Target, a BolA-like protein from Dikarya: MASQTPIEDAIRQKITAALKPTTLDIHNDSHLHAHHEPMQGVTSKETHFRVIITSESFQSKMQAARHRLVYSLLKDELAQEGGIHALQLRTMTPEEEAKRKAQEAEAE

Starting design, an 82-residue minibinder: QSSSKKGFVKFARLLFENLNEEEEDVVGMFILSDEDKKLLKEDVEKFAKIVIEELEKRGYKVSEEQKKKIKENLEFIREILQ

Here is the predicted structure of the unmutated complex.
């Protein structure tokens, strides 16, 4: 059975296999970038993503190194014609995620 | 095109702003249309010059060290796209 979201599925599979994340949130924002033009034949687009990843694999890595690792894991999806045009990454260790959540709770 | 230009400007700005690898809240950002990917693959030095010129047009002061880091980041992206 063919997937209706092949790029999102690939992101999930590749990130899960390589990084074993404790948090993996994938948001397809492609619909927010569609033109308000009359459209001929419409196919679901998978060109704009926001991905939030929490993984122990990021321990002791600077943000640039974490992002480069993710780009390398998603090479096929970034390089293919009609593939990802925009990828926003937020990468955290579990400790960083816990600190962020504690800070958000205190700001109330 | 207008929407393609806005994406390119955002990419250039975030590439420059994220040169400080030590900031906790730095997000990774890849924003390249299919046309941008082709231009980058064709000539990374020319693409880097365009990025730097756009930054300077918008008032950013880009040091020679920062220009070098921008070129290095674009070379990495070019390798990903191969």
């Amino acid at each position: 059975m063919a997937s209706q979201t092949p790029i999102e599925d690939a992101i999930r599979q590749k990130i899960t296999a390589a990084l074993k994340p404790t948090t993996l949130d994938i948001h397809n924002d492609s619909h927010l970038h569609a033109h308000h033009e009359p459209m001929q034949g419409v196919t679901s687009k998978e060109t704009h993503f926001r991905v939030i990843i929490t993984s122990e694999s990021f321990q002791s890595k600077m943000q640039a190194a974490r992002h480069r690792l993710v780009y390398s894991l998603l090479k096929d999806e970034l390089a293919q014609e009609g593939g990802i045009h925009a990828l926003q990454l937020r990468t955290m260790t579990p400790e960083e995620e816990a600190k962020r959540k504690a800070q958000e709770a205190e700001a109330e | 095109q207008s929407s393609s230009k806005k994406g390119f400007v955002k990419f250039a700005r975030l590439l420059f702003e994220n040169l400080n690898e030590e900031e906790e809240d730095v997000v990774g950002m890849f924003i390249l249309s299919d046309e941008d990917k082709k231009l980058l693959k064709e000539d990374v030095e020319k693409f880097a010059k365009i990025v730097i010129e756009e930054l300077e047009k918008r008032g950013y002061k880009v040091s020679e060290e920062q220009k070098k880091k921008i070129k290095e980041n674009l070379e990495f992206i070019r390798e990903i796209l191969q």

The site comprised a target strand (A86 to L89), the loop preceding it (Q80 to H85), and a helical face (Q63 to A79) with the adjacent M62. Binder residues G28, F30 and L32 paired backbone to backbone with target L89, L87 and H85. The binder's fourth helix lay against the helical face, its second helix met the target loop, and its acidic loop reached target M62 to A64. All structures and outcomes were computed, and none was confirmed experimentally. Each variant was compared with the parent, the best design up to that point.

## Variant 1: D34R and F76P

Together, D34R and F76P greatly hurt predicted binding. Binder D34 had hydrogen-bonded to target G82 and H85, and binder F76 had rested against target R68 and Y71; the variant could not be placed reliably. Proline may have disrupted the fourth helix, but neither substitution was isolated.

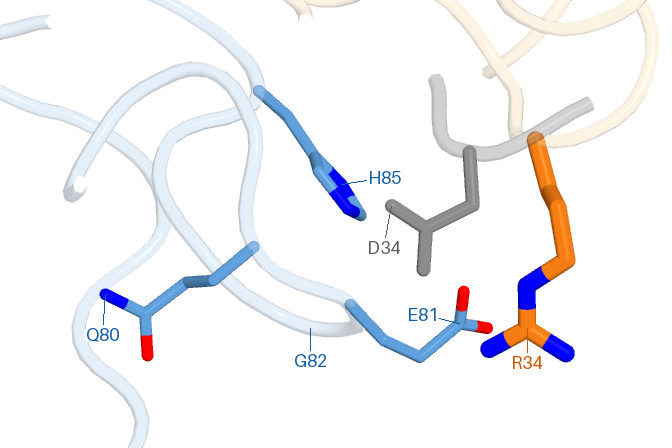
D34R laid onto the parent's pose, with the old side chain gray, the new one orange, and target Q80, E81, G82 and H85 blue. Dashes in these pictures mark polar contacts in a single prediction; the discussion ignores those that don't recur across predictions.

## Variant 2: E22L and N73Q

With E22L and N73Q in place, the design was expected to bind less well. Binder loop position 22 lost its contact with target M62, whereas Q73 in the fourth helix preserved the hydrogen bond to target R68. Either the lost contact or the longer amide could have been responsible.

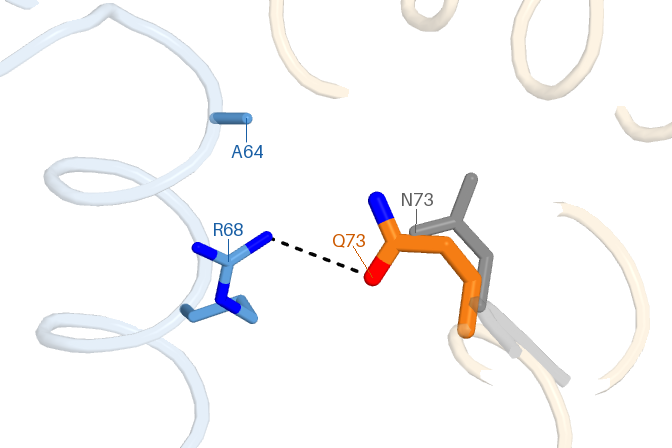
N73Q beside target A64 and R68.

## Variant 3: L32Y

The L32Y variant was modelled as a much weaker binder. L32, just beyond the binder's strand, had formed a backbone hydrogen bond with target H85, while tyrosine only grazed target H48 and H85. The ring probably fitted poorly where leucine had held the backbone in position.

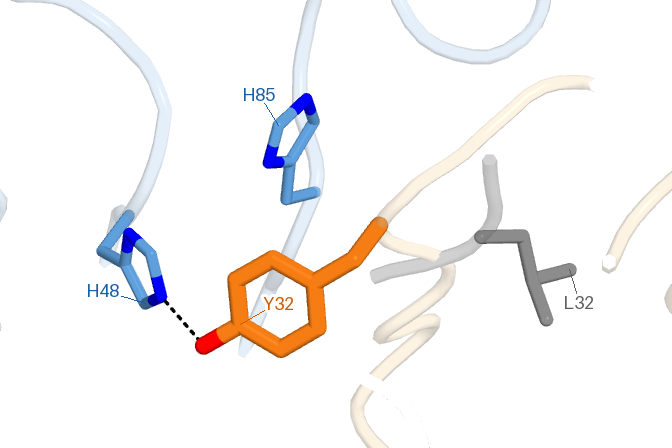
L32Y near target H48 and H85, with the parent laid onto the new pose.

## Variant 4: E21M and E24D

E21M and E24D produced tighter predicted binding, and both were carried forward. In the binder's acidic loop, E21 had touched target A64 and the E24 backbone had hydrogen-bonded to target Q63. Neither replacement kept a stable contact, but binder E23 now lay against target M62 and bonded to the backbone of target Q63. The loop seemingly settled more favorably, although neither substitution could be credited alone.

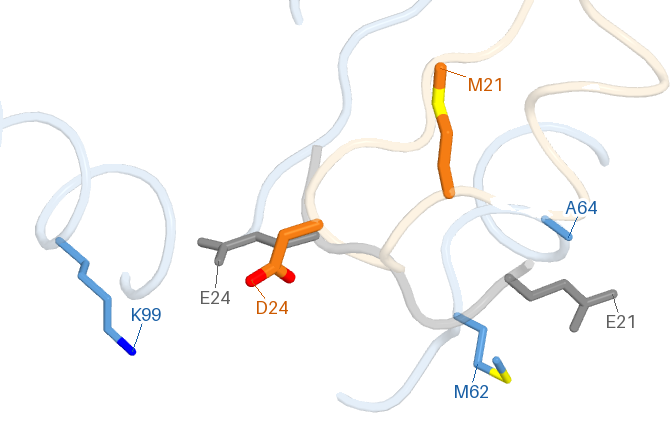
E21M and E24D with target M62, A64 and K99.

## Variant 5: I80A and L81G

For the variant carrying I80A and L81G, predicted affinity fell steeply. In the binder's fourth helix, I80 had covered target Y71, S72, K75 and L78, and its neighbor L81 had met target L78 and A79. No dependable binding mode remained, consistent with the removal of a hydrophobic anchor.

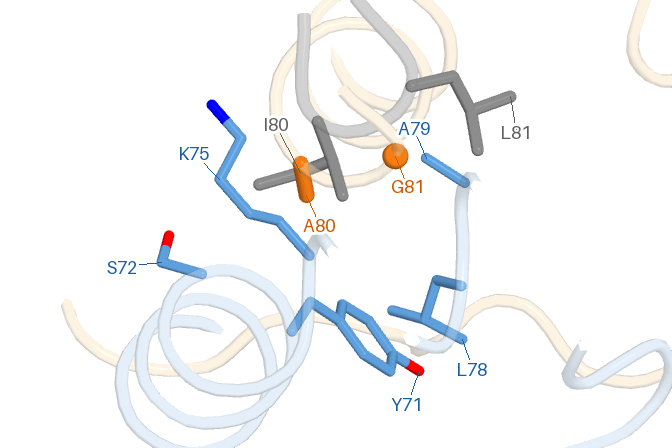
I80A and L81G laid onto the parent's pose, facing target Y71, S72, K75, L78 and A79.

## Variant 6: D34L

D34L severely impaired computed binding. The aspartate in the binder's second helix had hydrogen-bonded to target H85 and the G82 backbone, bonds that a leucine side chain cannot make. Leucine found no lasting contact, the pose shifted, and binder L81 left target L78, suggesting that these bonds had helped orient the binder.

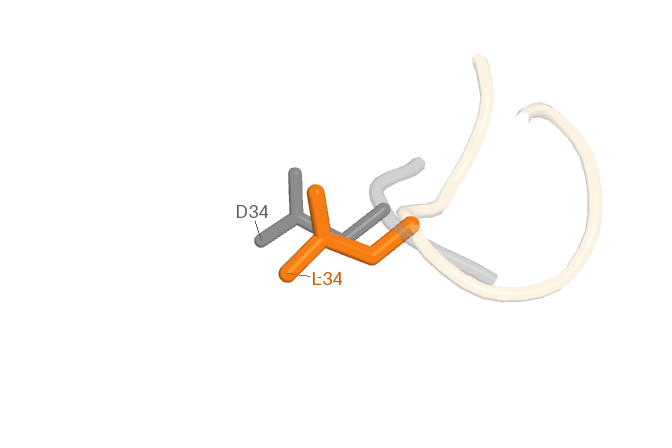
D34L with the parent laid onto the new pose and no target residue close enough to draw.

## Variant 7: S33L

With S33L in place, the design was predicted to bind worse. The binder's loop serine had only brushed target H85. Leucine pressed against that histidine, but binder D34 lost both its hydrogen bond and its packing there, so a nonpolar contact apparently displaced a more useful polar one.

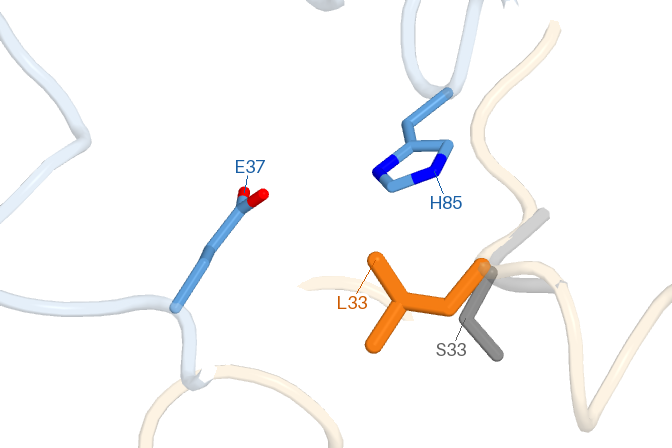
S33L with target E37 and H85.

## Variant 8: I31T

Modelled with the target, the I31T variant appeared to be a weaker binder. Both residues at this binder strand position touched target A86, so the contacts did not explain the decline. The smaller, more polar threonine may have covered the alanine less effectively.

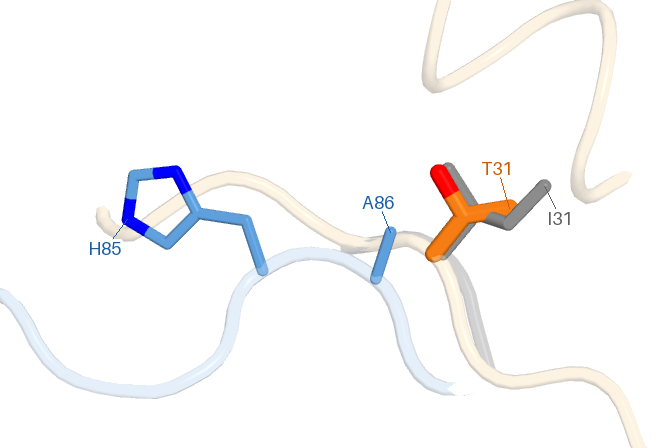
I31T beside target H85 and A86.

## Variant 9: L32T

L32T produced far weaker predicted binding. Its backbone bond with target H85 survived, but binder G28 lost a hydrogen bond to target H67, and target H85 lost its contact with binder F30 and its hydrogen bond from binder D34. The leucine side chain therefore seemed to support the surrounding interface.

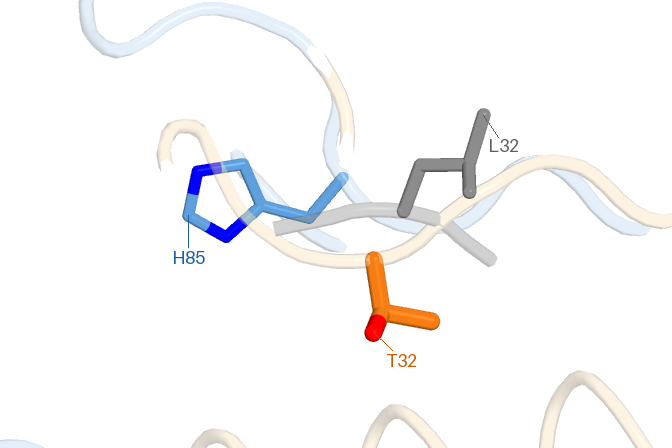
L32T next to target H85.

## Variant 10: E23R and L32V

For the combination of E23R and L32V, computed affinity dropped sharply. Binder E23 had engaged target M62 and Q63, whereas arginine only skimmed the latter. Binder V32 kept the backbone bond to target H85, but binder F30 and D34 no longer rested against that histidine. This resembled L32T, although both substitutions may have contributed.

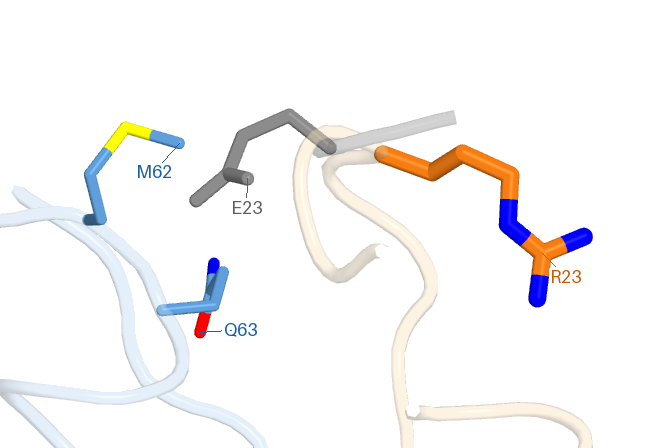
E23R with target M62 and Q63.

## Variant 11: L81G

Evaluated alone, L81G badly hurt predicted binding. The binder leucine had lain against target L78 and A79, and without it the complex could not be modelled with confidence. Lost hydrophobic contact, perhaps with fraying of the helix end, was the likely cause. This substitution was enough to reproduce the outcome of variant 5.

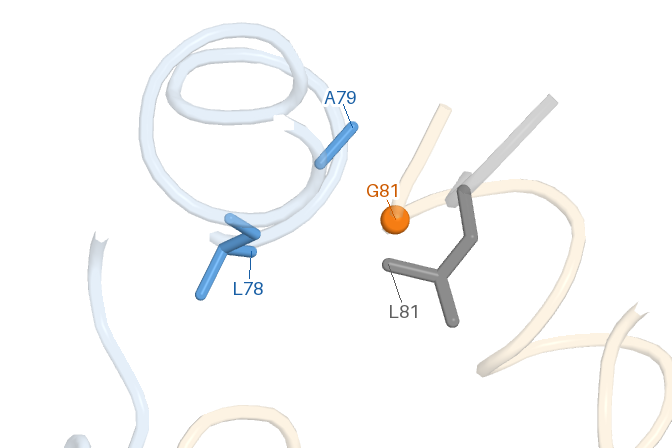
L81G laid onto the parent's pose, beside target L78 and A79.

## Variant 12: E23D

With E23D in place, the design was predicted to bind better and became the parent. Like glutamate, aspartate in the binder loop contacted target M62 and Q63 and hydrogen-bonded to the Q63 backbone. The unchanged contacts did not explain the gain, though a shorter side chain may lose less freedom on binding.

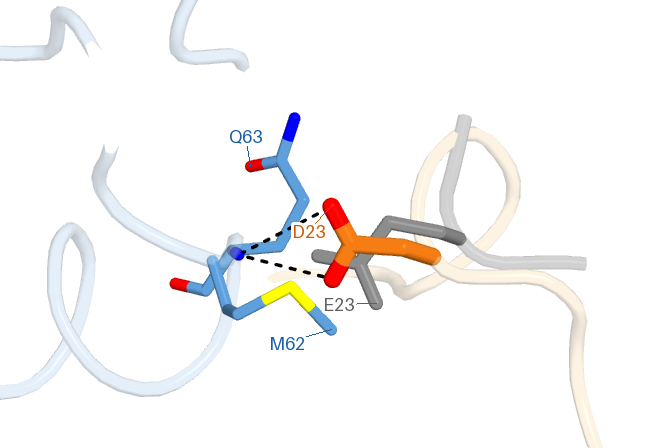
E23D against target M62 and Q63.

## Variant 13: S33E and I80S

The variant with S33E and I80S was modelled as a far weaker binder. Binder E33 gained a hydrogen bond to target H85, but binder S80 touched only target Y71, giving up target S72, K75 and L78. Binder F76 and L81 also lost contact with target Y71 and A79, respectively. Poorer helix packing was the likelier cause, although I80S was not tested alone.

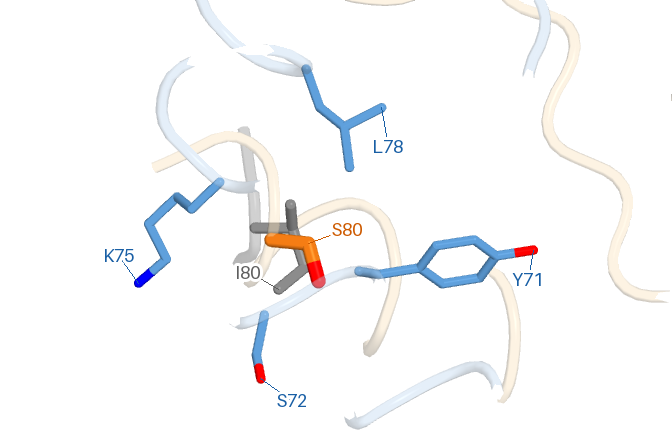
I80S facing target Y71, S72, K75 and L78.

## Variant 14: M29P

M29P produced much weaker computed binding. In the binder strand, methionine had contacted target Q88 and hydrogen-bonded through its backbone to target Y71. Proline, which lacks an amide hydrogen, merely leaned on that tyrosine and probably distorted the strand. Binder D23 lost its contacts with target M62 and Q63, and new salt bridges from binder D25 to target R90 and R100 did not compensate.

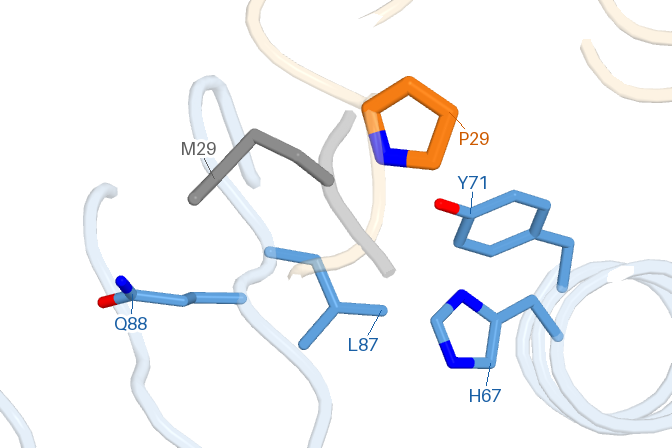
M29P with target H67, Y71, L87 and Q88.

## Variant 15: G28Y

For the G28Y variant, predicted affinity fell. The binder glycine had paired with the backbone of target L89; tyrosine lost that bond and lay against target Q88 instead. The bulky side chain presumably kept the strands from pairing at this end.

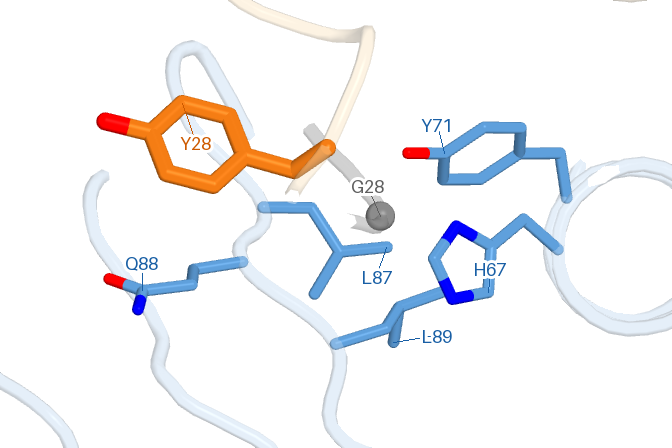
G28Y with target H67, Y71, L87, Q88 and L89.

## Variant 16: S33A and D34L

Together, S33A and D34L greatly reduced predicted binding. Binder S33 had lightly touched target H85, and binder D34 had bonded to target G82 and H85; the variant had no well-defined placement. As in variant 6, the aspartate's hydrogen bonds appeared important, even though its charge here lay close to the like charge of target E81.

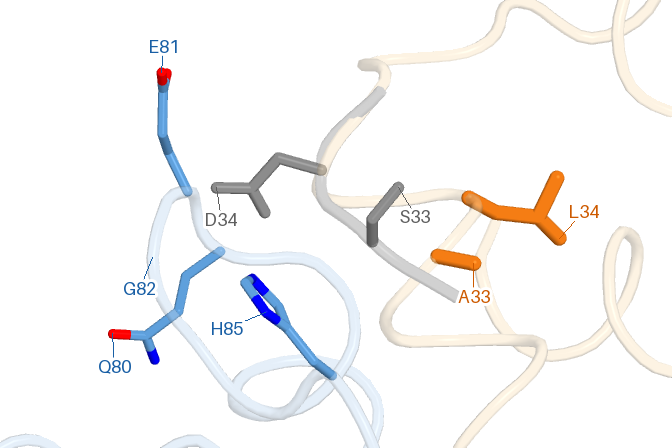
S33A and D34L laid onto the parent's pose, near target Q80, E81, G82 and H85.

## Final design

The best design was variant 12, which carried E21M, E23D and E24D. Its interface was modelled with confidence, and it was predicted to bind better than the starting design.

Final sequence: QSSSKKGFVKFARLLFENLNMEDDDVVGMFILSDEDKKLLKEDVEKFAKIVIEELEKRGYKVSEEQKKKIKENLEFIREILQ

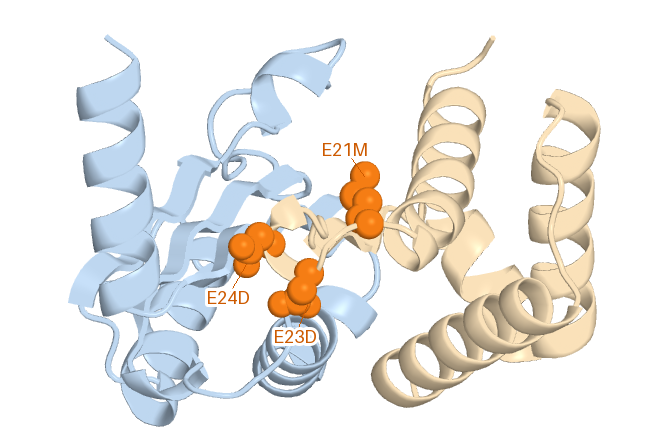
The final complex, with the target pale blue, the binder pale orange, and side chains that differ from the start as orange spheres.

## What the predictions favored

The predictions favored a binder strand paired with target H85, L87 and L89, with binder F30, which was never varied, resting against target Y71, L78 and H85. Along this binder segment they preferred glycine to tyrosine at 28, methionine to proline at 29, and isoleucine to threonine at 31. Leucine suited position 32, where every variant with an aromatic or β-branched replacement fared far worse.

The target's helical face favored large hydrophobic side chains, most clearly binder L81 against target L78 and A79. Binder F76 and I80 appeared to serve similarly, although they were changed only alongside other positions. Target G82 and H85 favored a hydrogen-bonding aspartate at binder position 34, with serine preferred to leucine at 33.

Both predicted gains came from the binder's acidic loop, where a short acidic side chain at 23, accompanied by M21 and D24, suited target M62 and Q63. The predictions disfavored proline in the binder's strand or fourth helix, small residues at its hydrophobic anchors, and new contacts gained at the expense of established hydrogen bonds.